Minibinder design against Pseudomonas ZapA

The binder covers a surface of the cell division protein ZapA made of an exposed strand edge, the loop that follows it and the largely hydrophobic faces of two helices. It meets this surface with two helices and a strand of its own. All structures and outcomes here are computed, so every statement about binding is a prediction from a modeled interface.

Target sequence: MNLDDGVEVFSILGNEYSVKAPPGEQQALRQAFGMLERTLAQTKRSHPTLIGDRLLVLAALNLCQRQVELSQGHAHAMDQCKSRIDALVSRCSDTQD

Starting binder: MLKLLMKIFSKKFKAEKRYDENGEPYFVLNAKPEEYVLALALGAMIGVLEKGKKHKNIELRRQ

Co-folded model of the target and the binder:
Amino acid sequence: MNLDDGVEVFSILGNEYSVKAPPGEQQALRQAFGMLERTLAQTKRSHPTLIGDRLLVLAALNLCQRQVELSQGHAHAMDQCKSRIDALVSRCSDTQD
Amino acid sequence: MLKLLMKIFSKKFKAEKRYDENGEPYFVLNAKPEEYVLALALGAMIGVLEKGKKHKNIELRRQ
């Protein structure tokens, strides 16, 4: 898996990830990693005591909000889909847990 | 909260654990390029919860 064609290695929160994307998508992948890194850094600066899973959760929520702000028409639809998914997941958790 | 968010993202990206020729696990995610930042966040969530190895493998596919 490592060192295969089309594989990029990224470091996220002290872990290394080998990520393979379809041909032609390498720049989009690098841009996405940069965005994730910047969001983690911003979240850490705003909440210096957060580490590990809590830092990642807050960064992921910030990424969701940023995606909403960048994608105007899709922003509203994505937010509604997230809310519906949350409701469905809560229902499934009640029956599956 | 991490487990709930990971569950939501895993359903969105249809996350699947697979094993390569050497028996090493990797995760396959269905994501478009505009969704890669959230897919990488999911990969990181999985990495935090799946202790043991500090090296994880992810494959992004288009549907």

Every mutation is in the binder, and each step is made from and compared with the best design so far.

1. p.Leu60Ile, in the binder's pairing strand, is predicted to leave binding about the same and is not kept. Isoleucine retains the backbone hydrogen bond to target Lys20 and the packing on Val19 but loses Ala21, which suggests that this last contact is dispensable.

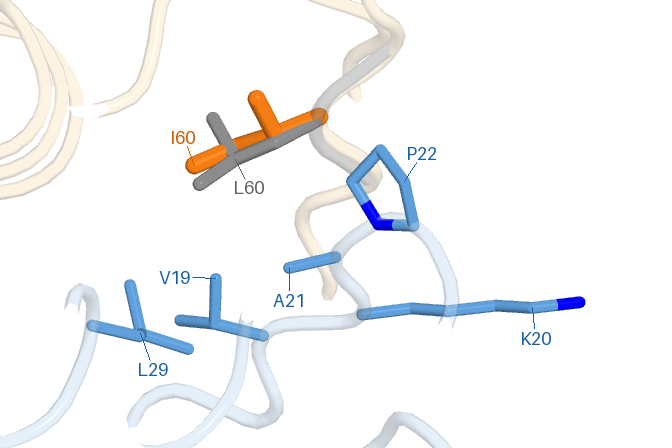
p.Leu60Ile near target Val19, Lys20 and Ala21, with the old side chain gray, the new one orange and target residues blue. Dashes in these pictures mark polar contacts in a single prediction; some don't hold up in repeat predictions, and the text doesn't count them.

2. p.Glu34Asp, early in the second helix, has a neutral predicted effect and is set aside. Both residues hydrogen-bond to target Gln67 through the backbone, so shortening the acidic side chain probably matters little.

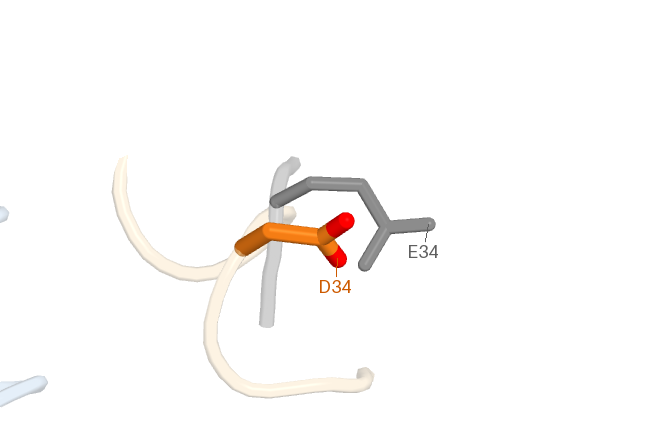
p.Glu34Asp, with no target residue close enough to be drawn.

3. Together, p.Ile8Leu and p.Leu60Phe are expected to reduce affinity, and both are dropped. Position 8, in the first helix, has no steady target contact either way. Phe60 keeps the strand pairing but trades target Ala21 for Leu29, while binder Leu5 loses target Leu61. The ring may be too bulky here, though neither mutation is tested alone.

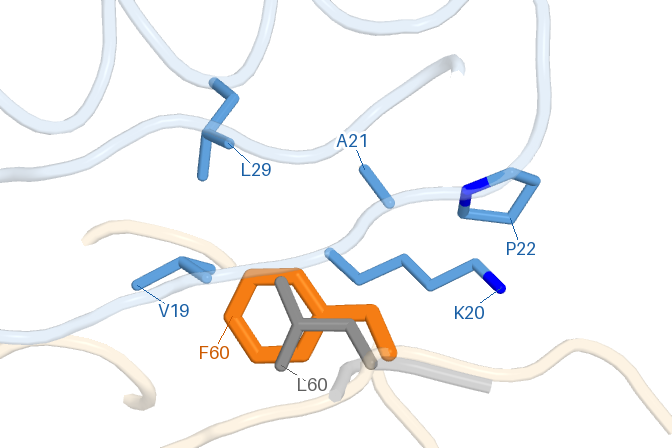
p.Leu60Phe near target Val19, Ala21 and Leu29.

4. With p.Val48Lys, in the second helix, predicted binding is essentially unchanged, and valine stays. Valine rests against target Asp53, whereas lysine lies against Gly52. Despite the opposite charges, no salt bridge to Asp53 appears.

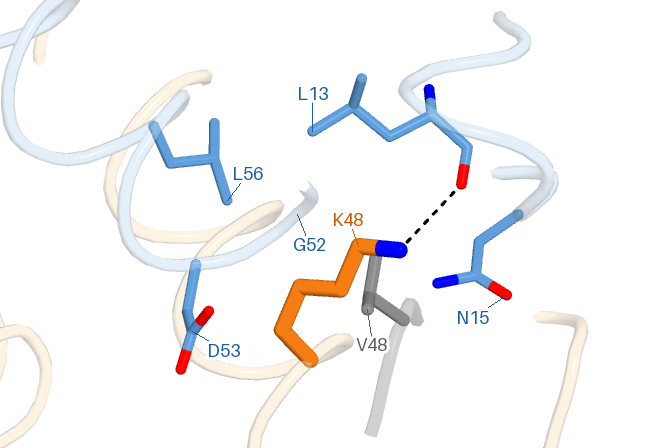
p.Val48Lys near target Gly52, Asp53 and Leu56.

5. The predicted effect of p.Tyr36Phe with p.Gly43Pro, both in the second helix, is strongly negative, and the pair is discarded. Phe36 still contacts target Glu25, Ala28 and Leu29, exchanging Ala21 for Pro22, and position 43 only grazes Tyr17 before and after. Binder Val48 gains target Leu56, but binder His55 loses its hydrogen bond to Ser18 and Leu60 loses Ala21. Proline, lacking a backbone amide hydrogen, may distort the helix, although the missing tyrosine hydroxyl could also contribute.

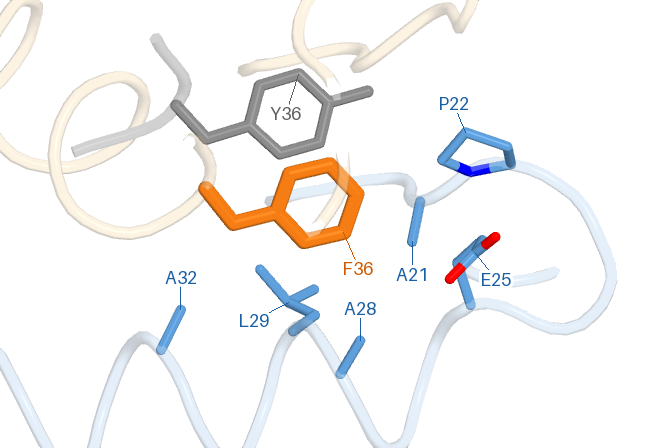
p.Tyr36Phe near target Pro22, Glu25, Ala28 and Leu29.

6. p.Glu59Tyr, in the pairing strand, makes no appreciable difference to predicted affinity and is not retained. The ring lies against target Lys20, which glutamate only brushes, but the added contact seems to bring little.

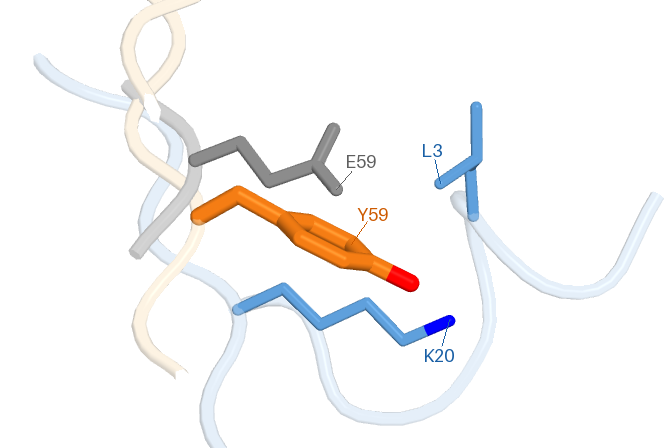
p.Glu59Tyr near target Leu3 and Lys20.

7. With p.Lys56His, also in that strand, the binder is predicted to bind more tightly and becomes the best design so far. Histidine preserves the backbone hydrogen bonds to target Glu16 and Ser18 and the packing on Tyr17. Elsewhere, binder Leu2 reaches target Leu56, and the backbone of binder Gly47 hydrogen-bonds to target Asn15. A compact ring may seat better than a flexible lysine, letting nearby parts settle closer.

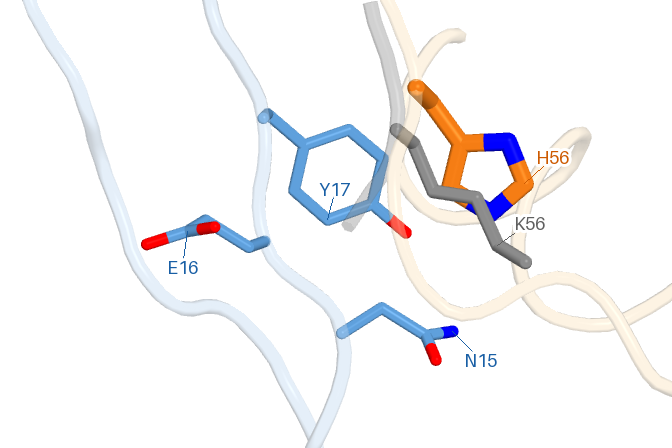
p.Lys56His near target Asn15, Glu16 and Tyr17.

8. p.Leu2Phe and p.Glu35Asp, in the first and second helices, are jointly expected to enhance affinity, and both are carried forward. Phe2 stays on target Asp53 and Val57 but gives up Leu56. Asp35 skims target Gln67, where glutamate had no steady partner. Binder Tyr36 loses target Ala21, and binder Asn57 loses target Met1. These contacts do not explain the gain, and neither mutation can be credited separately.

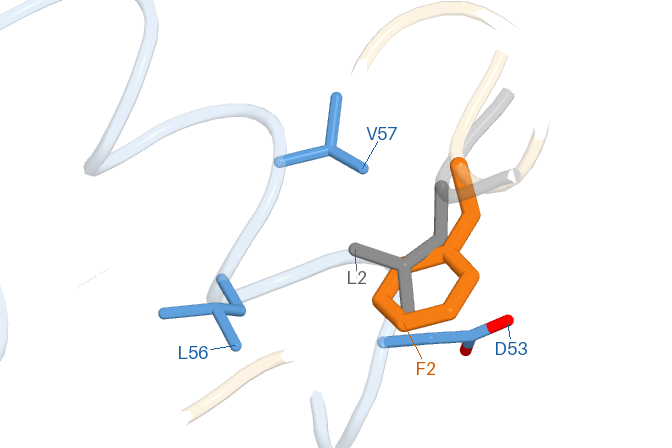
p.Leu2Phe near target Asp53, Leu56 and Val57.

9. The neighboring strand mutations p.Ile58Arg and p.Glu59Asp are predicted to impair binding severely and are rejected. Ile58 had rested on target Val19 and made backbone hydrogen bonds to Ser18 and Lys20, with Glu59 just reaching Lys20. The variant cannot be placed reliably on the target. A charge against hydrophobic Val19 is a plausible cause, but aspartate also suits strands poorly.

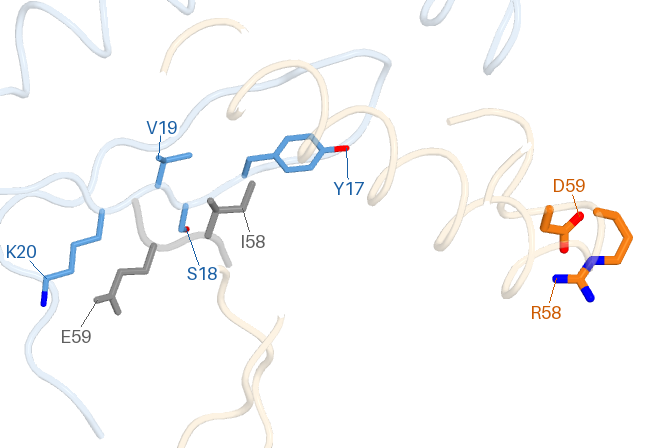
p.Ile58Arg and p.Glu59Asp laid onto the earlier design's pose, near target Tyr17, Ser18, Val19 and Lys20.

10. A design with p.Glu59Ser and p.Leu60Ala is predicted to bind far more weakly, so neither is kept. Again no dependable binding arrangement emerges. Leu60 had covered target Val19 and Ala21, and alanine may be too small to fill that space. Serine's share is unknown, though it replaces only a glancing contact with target Lys20.

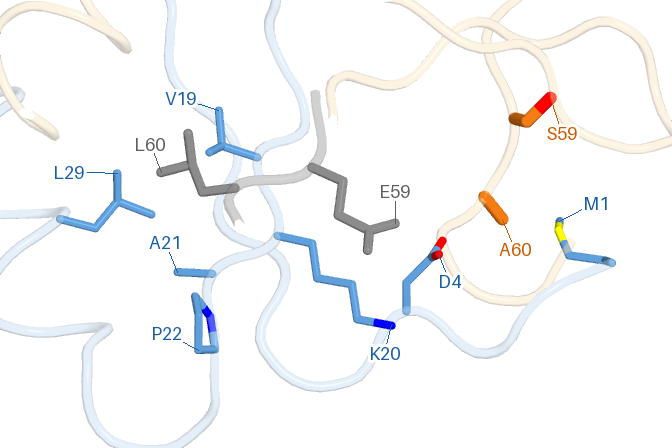
p.Leu60Ala and p.Glu59Ser laid onto the earlier design's pose, near target Val19, Lys20, Ala21 and Leu29.

11. For p.Met6Leu with p.Glu34Ala, the predicted effect is positive, and both enter the best design so far. Position 6, in the first helix, has no lasting target contact with either side chain. Ala34 only grazes target Gln67, without the earlier backbone hydrogen bond, and binder His55 loses its hydrogen bond to target Glu16. The contacts offer no explanation. Both new residues favor helices, so either might help by steadying the binder's fold.

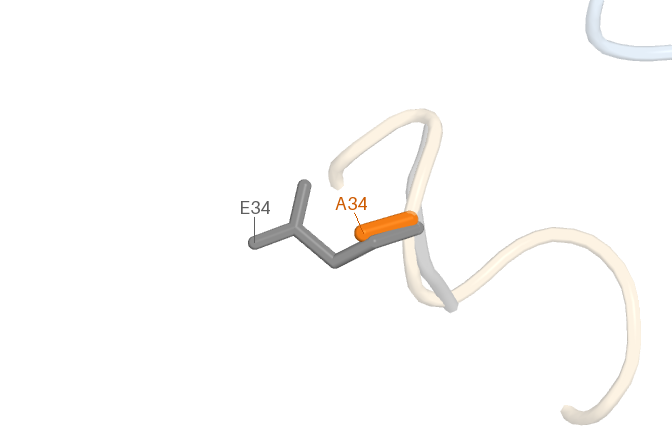
p.Glu34Ala, with no target residue near enough to be shown.

12. Combining p.Glu59Asn with p.Arg62Met, in the loop after the strand, is expected to reduce affinity, and the pair is dropped. By now Glu59 rests on target Lys20, while Arg62 lies against Pro22, hydrogen-bonds to the Pro23 backbone and forms a salt bridge with Glu25. Asn59 has no steady contact, Met62 merely brushes Pro22, and binder His56 loses target Asn15. Methionine cannot replace arginine's polar bonds, which probably matters, though the two mutations are not separated.

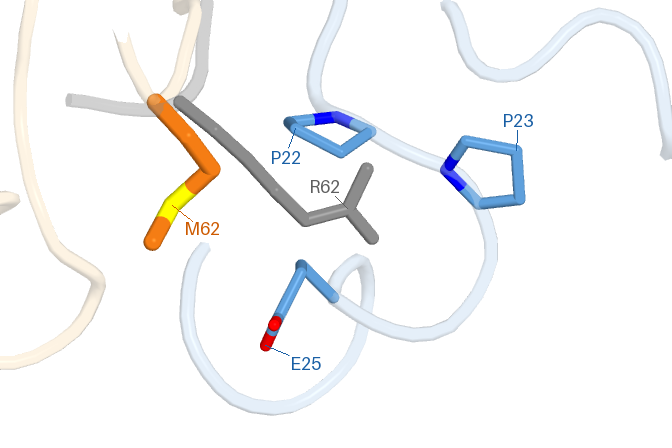
p.Arg62Met near target Pro22, Pro23 and Glu25.

13. p.Val48Ile leaves expected affinity about level and is not adopted. The larger side chain keeps target Asp53 and adds Leu56, while binder Ala44 picks up target Ile12. As lysine is also tolerated, position 48 seems undemanding.

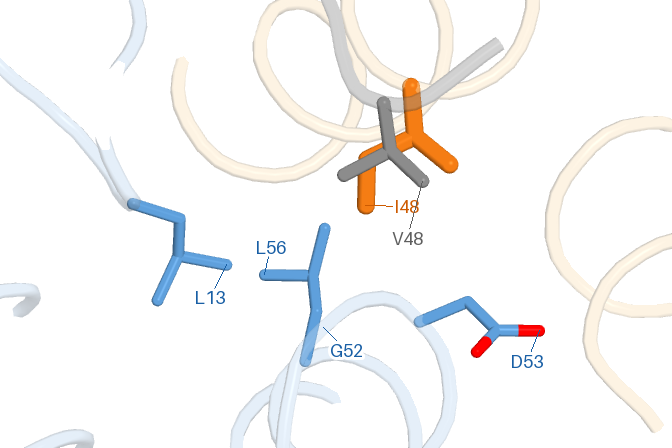
p.Val48Ile near target Leu13, Asp53 and Leu56.

14. Pairing p.Val48Ile with p.Leu60Ile has a neutral predicted effect, and neither is kept. The contacts repeat those of the single mutations: Ile48 adds target Leu56, binder Ala44 gains Ile12, and Ile60 holds Val19 and Lys20 while losing Ala21.

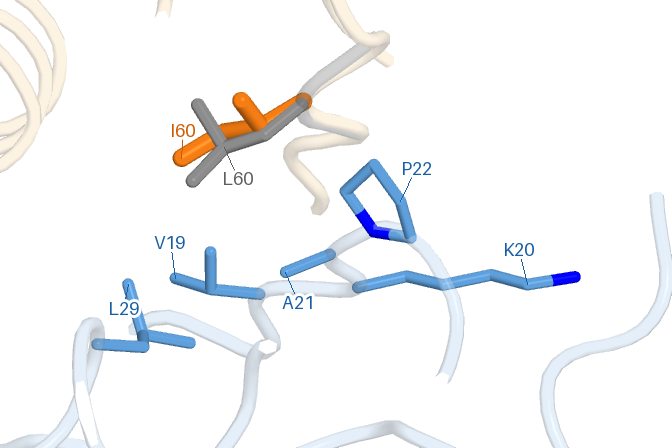
p.Leu60Ile near target Val19, Lys20 and Ala21.

15. p.Tyr36Phe with p.Leu40Tyr, a helical turn apart, is predicted to impair binding greatly and is discarded. The variant has no trustworthy placement on the target. Tyr36 had hydrogen-bonded to target Glu25, which phenylalanine cannot do, and Leu40 had sat among target Val19, Leu29, Ala32 and Phe33, where tyrosine may be too large and polar. Phe36 also appears in step 5, but never alone, so its role remains uncertain.

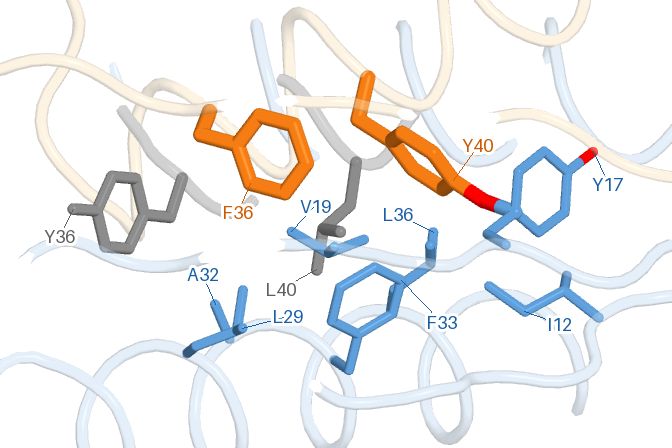
p.Leu40Tyr and p.Tyr36Phe laid onto the earlier design's pose, near target Val19, Leu29, Ala32 and Phe33.

16. With p.Met1Pro, at the binder's N terminus, predicted binding holds about steady, and methionine stays. Packing on target Val57 fades to a light touch, while binder Ala44 gains target Ile12. The terminal side chain appears to contribute little.

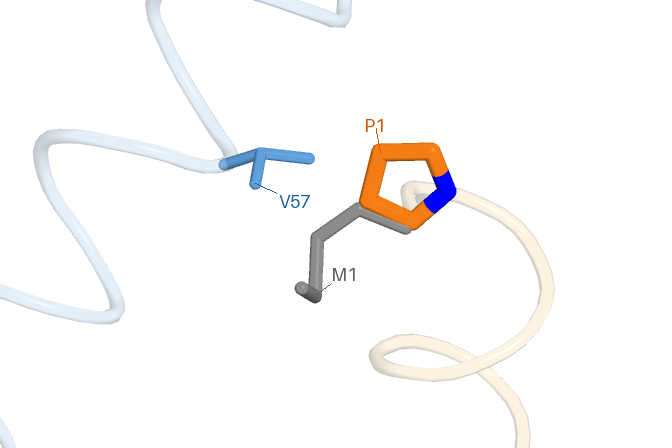
p.Met1Pro near target Val57.

The best design overall comes from step 11 and carries p.Leu2Phe, p.Met6Leu, p.Glu34Ala, p.Glu35Asp and p.Lys56His. It is predicted to bind far more tightly than the starting binder, with a confidently modeled interface.

Final binder: MFKLLLKIFSKKFKAEKRYDENGEPYFVLNAKPADYVLALALGAMIGVLEKGKKHHNIELRRQ

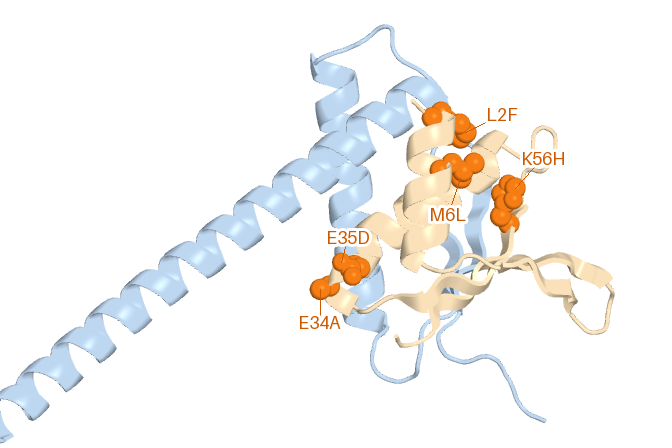
The whole final complex, with the target pale blue, the binder pale orange and side chains that differ from the start as orange spheres.

The predictions favor a binder that pairs its backbone with target Glu16, Ser18 and Lys20 and covers Val19 with aliphatic side chains: isoleucine at binder position 58, and leucine or isoleucine at 60. Histidine at 56, against target Asn15 and Tyr17, is the only mutation predicted to help on its own. Binder Tyr36 and Arg62 supply polar partners for target Glu25 and are worth keeping.

On the target's helices, the modeled interface is mostly hydrophobic. Binder Leu40 fills the pocket around target Leu29 and Phe33, and Val37 and Leu38 cover target Leu63. Binder Ala44 and Met45 meet target Leu56, while Phe2, Leu5 and Phe9 run along target Val57, Leu61 and Cys64. Apart from Leu40 and Phe2, these residues are never varied.

Binder positions 1, 34 and 48 tolerate change, and 59 accepts tyrosine, but added contacts at 48 and 59 bring no predicted gain. The predictions argue against proline within the second helix, a charge at 58, a very small or aromatic residue at 60, tyrosine at 40, and removing the polar groups at 36 and 62. Each of these cautions rests on paired mutations, so the individual causes are inferred.